Target, a PqqD family protein from Bacteroidota: MRLKRKLAISENGFIFDPTTGESFSTNNEGIEIIQLLNQQKSDEEIKKYFIENYDIDETGFERSYLDFVTTLRYFNLIEDEQN

Starting antibody Fv, with heavy chain (HC) and light chain (LC) each numbered sequentially: VH: QVQLVQSGAEVKKPGSSVKVSCKASGGSLSVSATSWVRQAPGQGLEWMGWILSTFEATNYAQKFQGRVIITADESSNTAYMELNSLKSEDTAVYYCAKDPVFTYTEDGIEYGDGLDIWGQGTMVTVSS VL: DIVLTQTPLSLPVSLGDQASISCRSSQSLLDSNGYNSLHWYLQKPGQSPKLLIYKVSNRFSGVPDRFSGSGSGTDFTLKISRVEAEDLGVYFCSQEQYAARFTFGAGTKLELK

Co-folded model of the target and the binder:
């Protein structure tokens, strides 16, 4: 799963879909998730990365991550890998 | 059991800005999305945008894009809506409201159950 | 954007009457799971809106069974079997589709004749 290549993405976490005119923004942790998704990391790999590199509540992260990715999907911002 | 308490009424001049707060109690702000909805006197309801406080994910209604900033502060359990470049047409009651947004089941993802918890509203009057 | 059209805009009633309010959507609200995210709210004068019915036909906690919702796709109805004084106010339908974006109908004022 990764972000659609048509999107305009800034380093500050601003995302713009020029086909819909929709905009979306997120914080640094959200940007990091997006970068890992663009490297085609799995959900489990991303969870493991955050648990190992941050002092976080695993259960809370899982729900927040699921909400975030689901939000990206509902904004039509992500796609499955086509290869 | 979550309650939302908003900041008090404000009177503003055209061209200025207003920032309305929405403090959650009896539960965490991060459990669900916070939406902002306004109502001009004698008019209907108009959705402005929402925030998921985790990762500070935001989306705004197109009408308000570029004028509205929605933020959250998890440490104070408070969401904020700032509306810039105020016009007389922005005179309204501004509500915050909570929405679970998604329900995750074995059968897939279901959309939320609507705006189940509302703040008391904040009257913003824009007059010269 | 999805437009919700409510009819009537004003509905005068006597206590004990049945009332029926229509909400029509510019696009189908049916999602891939077979649900319609169409909700109904009641706003009494000087109060915040309160959720009555969610996902077409589910009564929110504490809502009397005289309220019922029905419909699918583009056409939805709220019915009150026996109007009581506490039911007076403005009824809004709303939709919540695609990233939780909300739109609202213009409202229907339920008022005494």
């Amino acid at each position: 799963m990764r972000l659609k290549r048509k999107l305009a993405i800034s380093e500050n976490g601003f995302i713009f879909d020029p086909t819909t005119g929709e905009s979306f923004s997120t914080n640094n942790e959200g940007i990091e998730i997006i970068q890992l998704l663009n490297q085609q990391k799995s959900d489990e790999e991303i969870k493991k990365y955050f648990i190992e590199n941050y002092d976080i509540d695993e259960t809370g992260f899982e729900r927040s991550y699921l909400d975030f990715v689901t939000t990206l999907r509902y904004f039509n911002l992500i796609e499955d890998e086509q290869n | 059991q979550v309650q939302l308490v908003q900041s008090g009424a404000e009177v503003k001049k055209p061209g200025s800005s207003v920032k309305v707060s929405c403090k959650a109690s009896g539960g965490s702000l991060s459990v669900s999305a916070t939406s902002w909805v306004r109502q001009a006197p004698g008019q209907g309801l108009e959705w402005m945008g929402w925030i998921l406080s985790t990762f500070e994910a935001t989306n705004y209604a197109q009408k308000f894009q570029g004028r509205v900033i929605i933020t959250a502060d998890e440490s104070s359990n408070t969401a904020y809506m700032e509306l810039n470049s105020l016009k007389s047409e922005d005179t309204a009651v501004y509500y915050c409201a909570k929405d679970p947004v998604f329900t995750y089941t074995e059968d897939g993802i279901e959309y939320g159950d609507g705006l189940d918890i509302w703040g008391q509203g904040t009257m913003v009057t824009v007059s010269s | 954007d999805i437009v919700l059209t409510q009819t009537p805009l004003s509905l005068p009633v006597s206590l004990g009457d049945q009332a029926s309010i229509s909400c029509r959507s510019s696009q189908s609200l049916l999602d891939s799971n077979g649900y319609n995210s169409l909700h109904w709210y009641l706003q009494k004068p000087g109060q915040s809106p309160k959720l009555l019915i969610y996902k077409v036909s589910n009564r929110f906690s504490g809502v009397p069974d005289r309220f019922s919702g029905s419909g699918s796709g583009t056409d939805f109805t709220l019915k009150i079997s026996r109007v009581e004084a506490e039911d007076l106010g403005v009824y809004f339908c709303s939709q919540e589709q695609y990233a939780a974006r909300f739109t609202f109908g213009a409202g229907t004022k339920l008022e005494l004749k």

All structures and binding outcomes here are computed predictions, not measurements.

## Round 1

The swaps are HC L52I/F55V/E56K. HC Leu52 rests against target Asp67, and HC Glu56 against Asn27. HC Phe55 contacts target Glu29, Gly30, Ile33, Ser64 and Phe68, with backbone hydrogen bonds to Thr26 and Asn27.

Predicted target engagement is reduced relative to the starting design. The variant has no reliable placement on the target. Valine may be too short to fill the ring's space.

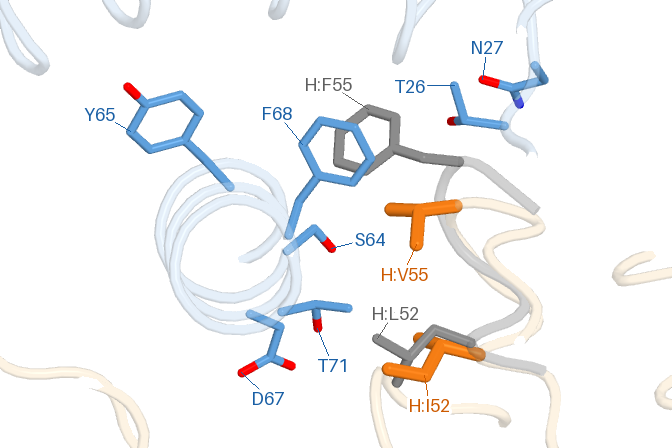
HC F55V/L52I overlaid on the earlier pose near target Asn27, Ser64, Asp67 and Phe68, with old side chains gray, new ones orange and target residues blue. Dashes in these pictures mark polar contacts in a single prediction; the description keeps to bonds found in a majority of the models.

## Round 2

HC F102A comes with LC Y98W/A99L. HC Phe102 lies across target Thr70, Thr71 and Tyr74, LC Tyr98 grazes Tyr74, and LC Ala99 meets Phe75.

Against the best design so far, the modelled hold is looser, and the pose is uncertain. Removing the HC ring plausibly uncovers the target helix, though the larger LC residues could also interfere.

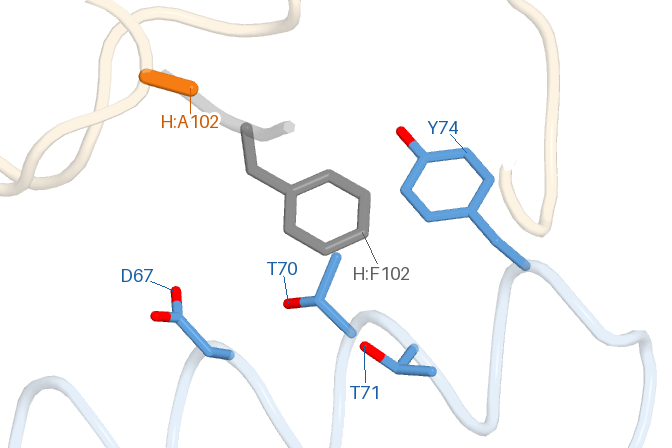
HC F102A overlaid on the earlier pose, beside target Thr70, Thr71 and Tyr74.

## Round 3

This round combines HC W50L/Y111F and LC Y98D. HC Trp50 covers target Thr71 and Phe75. HC Tyr111 leans on target Tyr74, which LC Tyr98 only brushes.

The variant is predicted to be the weaker binder, with no dependable pose. Losing two aromatic rings may leave this largely nonpolar patch poorly covered.

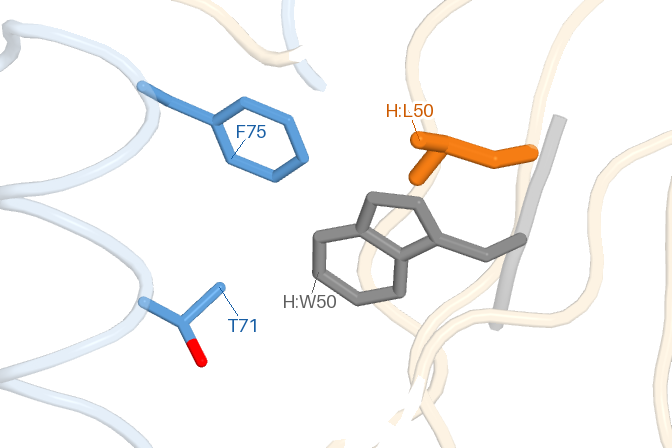
HC W50L with target Thr71 and Phe75.

## Round 4

HC F55D/T58R/Y111F replaces the ring beside target Ile33 and Phe68, a threonine whose backbone and hydroxyl hydrogen-bond to target Ser25, and the tyrosine against target Tyr74.

The binder is expected to bind more loosely, and its position is unresolved. Aspartate would put a negative charge among nonpolar groups and near target Glu29, a likely penalty.

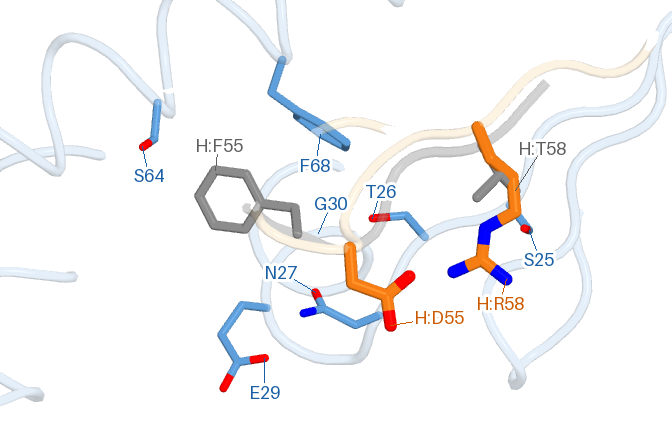
HC F55D/T58R overlaid on the earlier pose, near target Ser25, Glu29 and Phe68.

## Round 5

In HC L52I/E56Q/I109F, the outgoing residues touch target Asp67, Asn27 and Thr70, respectively.

The swaps make predicted binding worse. No trustworthy pose emerges, and the old contacts do not explain why these fairly conservative changes cost it.

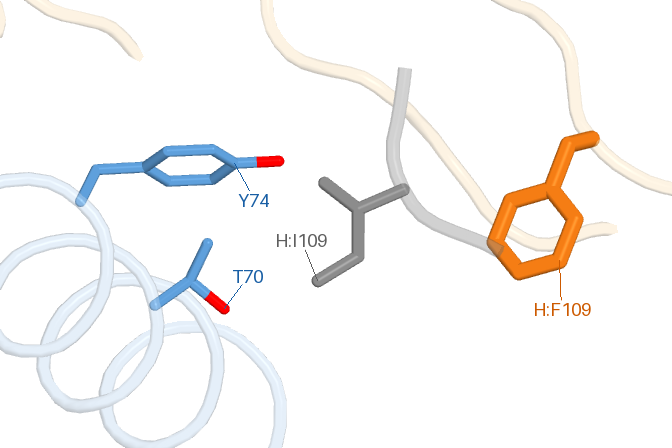
HC I109F overlaid on the earlier pose, beside target Thr70 and Tyr74.

## Round 6

HC Y104R/I109T joins LC A99I. HC Tyr104 lies along target Arg63, Leu66, Asp67 and Thr70, hydrogen-bonding to Asp67. HC Ile109 touches target Thr70, and LC Ala99 touches Phe75.

Computed engagement falls below that of the best design so far, without a clear docking position. Arginine could in principle pair with target Asp67, but may replace the flat ring poorly.

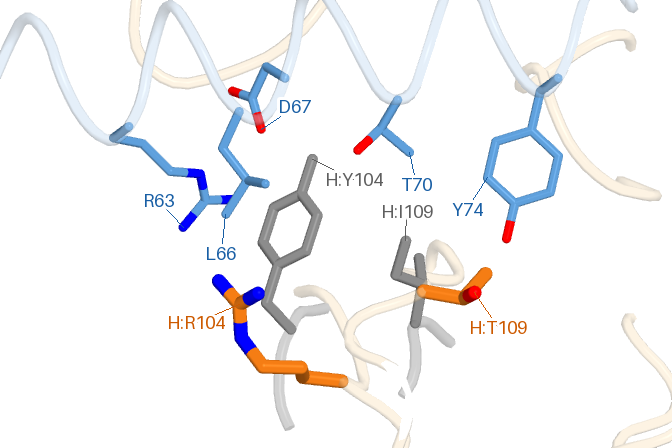
HC Y104R/I109T overlaid on the earlier pose, near target Arg63, Leu66, Asp67 and Thr70.

## Round 7

The swaps are HC V31A/E56G/A57M. HC Val31 has no lasting target contact, HC Glu56 meets target Asn27, and HC Ala57 faces Phe24 and Phe68.

The modelled hold is firmer, so all three swaps carry forward. HC Met57 keeps alanine's partners and also reaches target Thr71 and Leu72, suggesting that its flexible, nonpolar chain fills spare room. HC Gly56 skims target Ser25 through Asn27 and may ease the loop's turn, while HC Ala31 still makes no steady contact. HC Asn59 trades target Phe75 for Phe24, and HC Gln65 loses its hydrogen bond to Ser23. No swap's contribution is isolated.

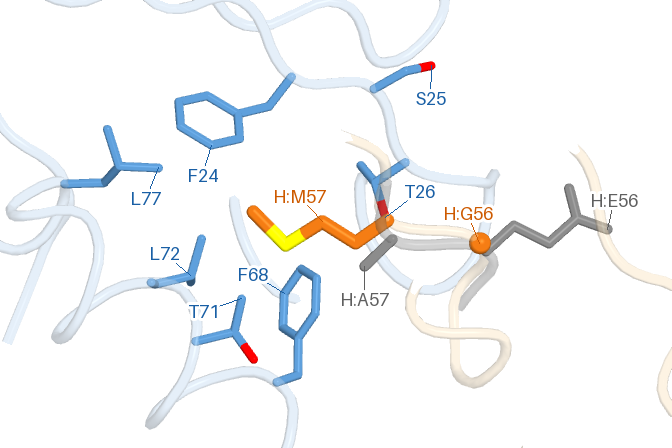
HC A57M/E56G with target Phe24, Ser25, Phe68, Thr71 and Leu72.

## Round 8

HC S30L/G56R comes with LC A99V. HC Ser30 grazes target Asp67, and HC Gly56 skims Ser25 through Asn27. LC Ala99 now contacts target Tyr74 and forms a backbone hydrogen bond with it.

Versus the new best design, this variant is predicted to bind more weakly. HC Leu30 finds no steady partner, and HC Arg56 adds nothing to glycine's light contacts. LC Val99 moves to target Phe75 and loses the Tyr74 hydrogen bond, which may contribute.

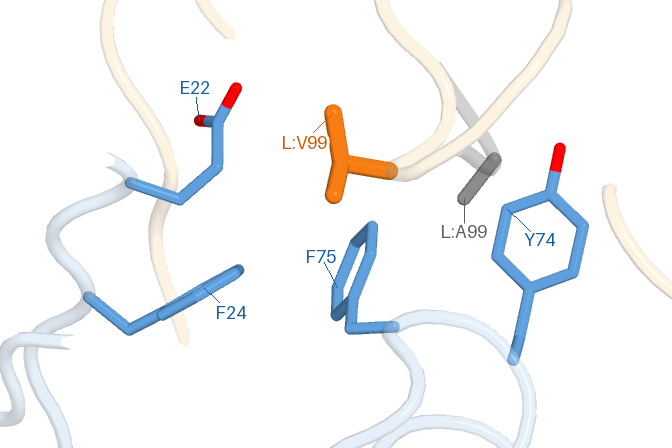
LC A99V near target Tyr74 and Phe75, with the old binder overlaid on the new pose.

## Round 9

This round pairs HC L52V/F102V with LC Y98D. In the best design so far, HC Leu52 brushes target Asp67 and Thr71, HC Phe102 covers Asp67, Thr70 and Thr71, and LC Tyr98 meets Phe75.

The binder is expected to bind far more loosely and cannot be placed reliably. All three side chains shrink, probably stripping cover from the target helix.

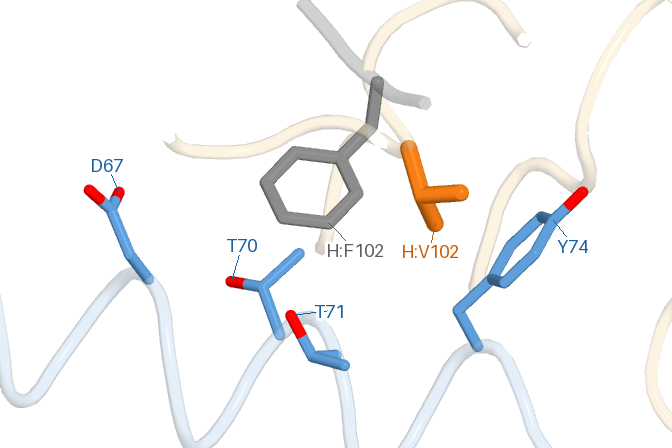
HC F102V with target Asp67, Thr70, Thr71 and Tyr74.

## Round 10

HC F102W/Y111L and LC Q97R alter the ring over target Thr70 and Thr71, the tyrosine against target Tyr74, and a glutamine that grazes Tyr74.

Predicted binding becomes much worse, with no settled pose. Tryptophan keeps HC position 102 aromatic, so shape may matter too, although the other swaps could be responsible.

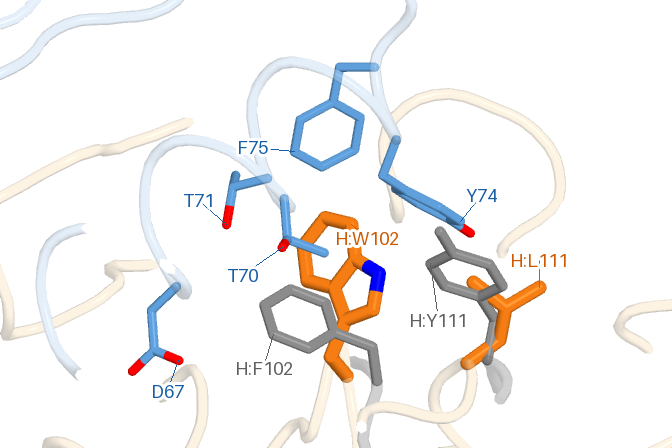
HC F102W/Y111L near target Thr70, Thr71, Tyr74 and Phe75.

## Round 11

The swaps are HC L52Y/F102P/Y111F. HC Leu52 lightly touches target Asp67 and Thr71, HC Phe102 presses on both and on Thr70, and HC Tyr111 contacts Tyr74.

Computed engagement drops sharply relative to the best design so far, leaving the pose in doubt. Proline removes the aromatic ring and restricts the backbone, possibly distorting the loop.

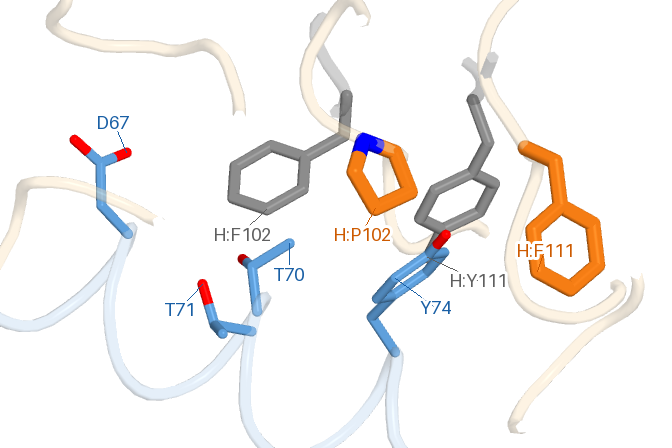
HC F102P/Y111F with target Asp67, Thr70, Thr71 and Tyr74.

## Round 12

HC M57A/D113N accompanies LC Y98R. HC Met57 reaches target Phe24, Phe68, Thr71 and Leu72, HC Asp113 has no persistent contact, and LC Tyr98 touches Phe75.

The modelled hold is far looser, with no credible placement. Shortening methionine likely reopens a gap, but the starting design docks with alanine there, so the other swaps may share the cost.

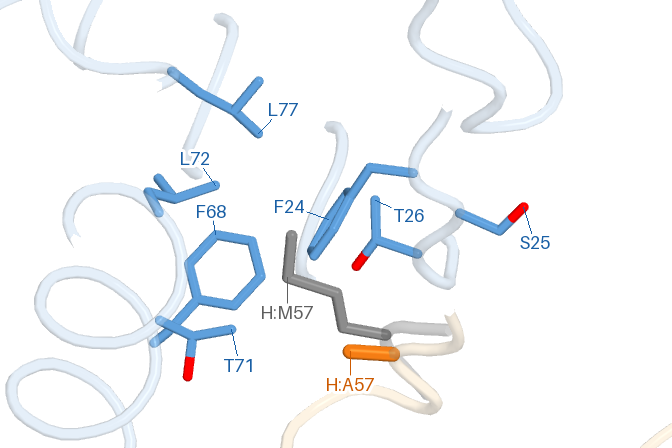
HC M57A with target Phe24, Phe68, Thr71 and Leu72.

## Round 13

HC F55I/F102T and LC Y98I replace three rings, which lie respectively by target Ile33 and Phe68, over Thr70 and Thr71, and against Phe75.

The variant is predicted to be a much weaker binder, and its pose is undetermined. Short, branched side chains probably cannot reproduce those broad surfaces.

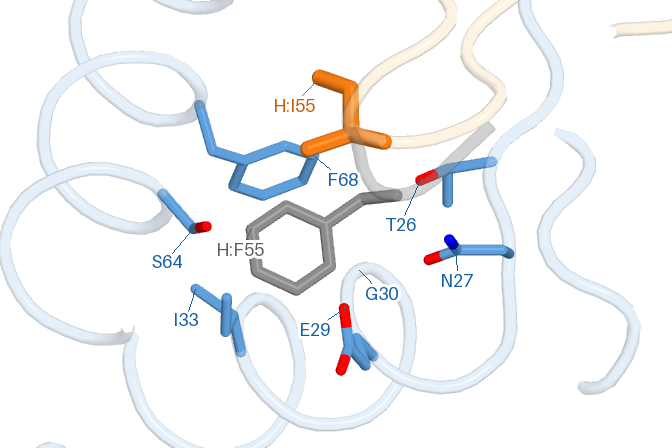
HC F55I near target Gly30, Ile33, Ser64 and Phe68.

## Round 14

The swaps are HC F55S/T58F/Y104V. HC Phe55 sits by target Ile33 and Phe68, and HC Thr58 pairs backbones with Ser25. HC Tyr104 contacts target Arg63 and Leu66 and hydrogen-bonds to Asp67.

Binding is expected to loosen greatly, and no convincing pose remains. Serine presumably leaves the ring's space empty, while valine lacks the hydroxyl to bond with target Asp67.

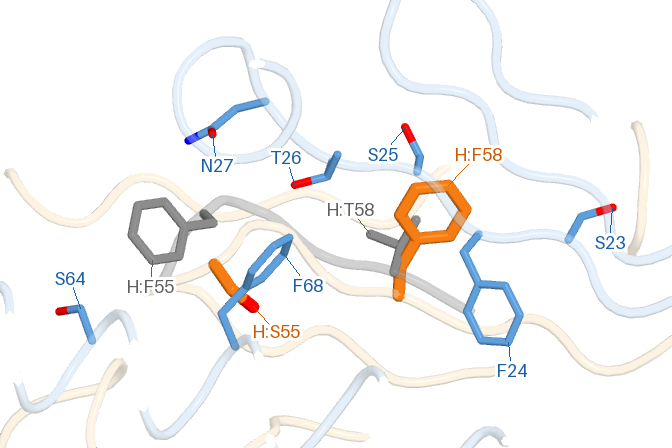
HC F55S/T58F overlaid on the earlier pose, near target Phe24, Ser25, Asn27 and Phe68.

## Round 15

In HC S30R/W50L/F55L, the outgoing serine grazes target Asp67, the tryptophan covers Thr71 and Phe75, and the phenylalanine contacts Ile33, Phe68 and their neighbours.

These swaps make predicted binding far worse, with the docking unresolved. Leucine preserves nonpolar character at both aromatic positions, which hints that ring size or flatness matters.

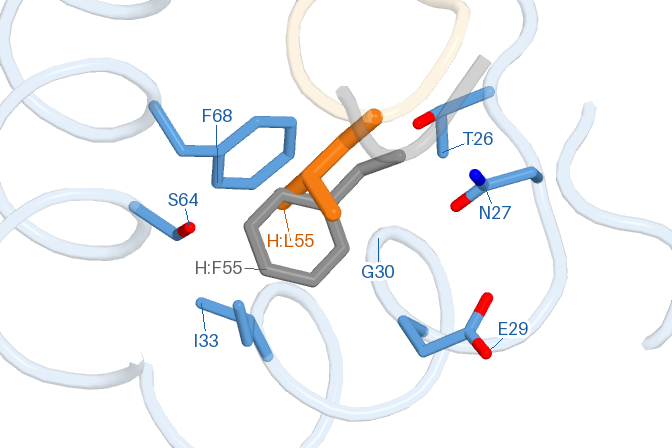
HC F55L with target Gly30, Ile33, Ser64 and Phe68.

## Round 16

HC L52K/T54K/Y111K replaces a leucine brushing target Asp67 and Thr71, a threonine against target Ser64, and a tyrosine against target Tyr74.

Predicted engagement is greatly improved relative to the best design so far, and all three swaps are kept. HC Lys52 forms a salt bridge with target Asp67 and rests against Thr71. HC Lys54 stays by target Ser64, while HC Lys111 only grazes Tyr74. HC Phe102 and Ile109 pick up target Tyr74, HC Trp50 gains Phe24, and HC Tyr104 loses Arg63 and Leu66.

The salt bridge is a plausible cause, since isoleucine, valine and tyrosine at HC position 52 offer no such charge. The added positive charge may also suit this acidic target, but no lysine is tested alone.

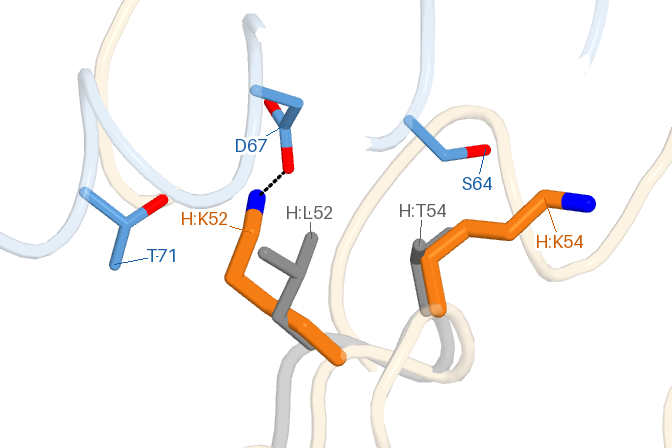
HC L52K/T54K with target Ser64, Asp67 and Thr71.

## What the predictions favor

The best design overall comes from round 16 and carries HC V31A/L52K/T54K/E56G/A57M/Y111K. It is predicted to bind far better than the start, with moderate confidence in its interface.

Final sequence: VH: QVQLVQSGAEVKKPGSSVKVSCKASGGSLSASATSWVRQAPGQGLEWMGWIKSKFGMTNYAQKFQGRVIITADESSNTAYMELNSLKSEDTAVYYCAKDPVFTYTEDGIEKGDGLDIWGQGTMVTVSS VL: DIVLTQTPLSLPVSLGDQASISCRSSQSLLDSNGYNSLHWYLQKPGQSPKLLIYKVSNRFSGVPDRFSGSGSGTDFTLKISRVEAEDLGVYFCSQEQYAARFTFGAGTKLELK

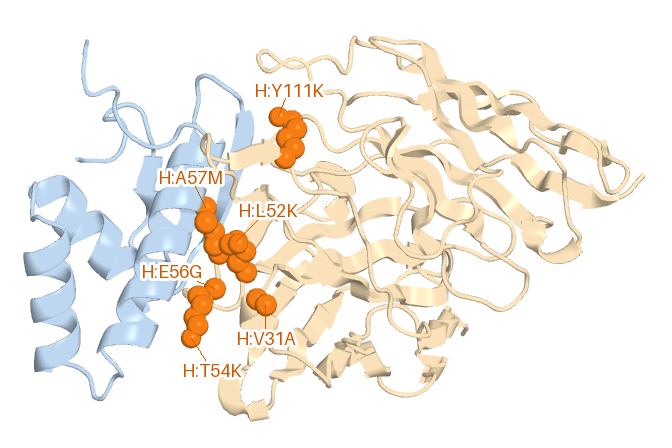
The final complex, with the target pale blue, the binder pale orange and side chains that differ from the start as orange spheres.

The predictions favor aromatic cover: HC Phe55 by target Ile33 and Phe68, HC Trp50 on Phe24 and Phe75, and HC Phe102 across Thr70, Thr71 and Tyr74. Nonpolar HC Met57 reaches target Phe24 and Thr71, HC Val101 and Ile109 flank Tyr74, and small LC Ala99 fits beside Phe75.

The favored polar partners are HC Lys52 and Tyr104 for target Asp67, and LC Arg101 for target Glu22. Backbone hydrogen bonds from HC Phe55 and Thr58 secure target Ser25 through Asn27.

The predictions argue against replacing HC Trp50, Phe55, Phe102 or Tyr104, exchanging LC Tyr98, or enlarging LC Ala99. Every variant doing so fares worse, though always with other swaps present, so each warning remains an inference.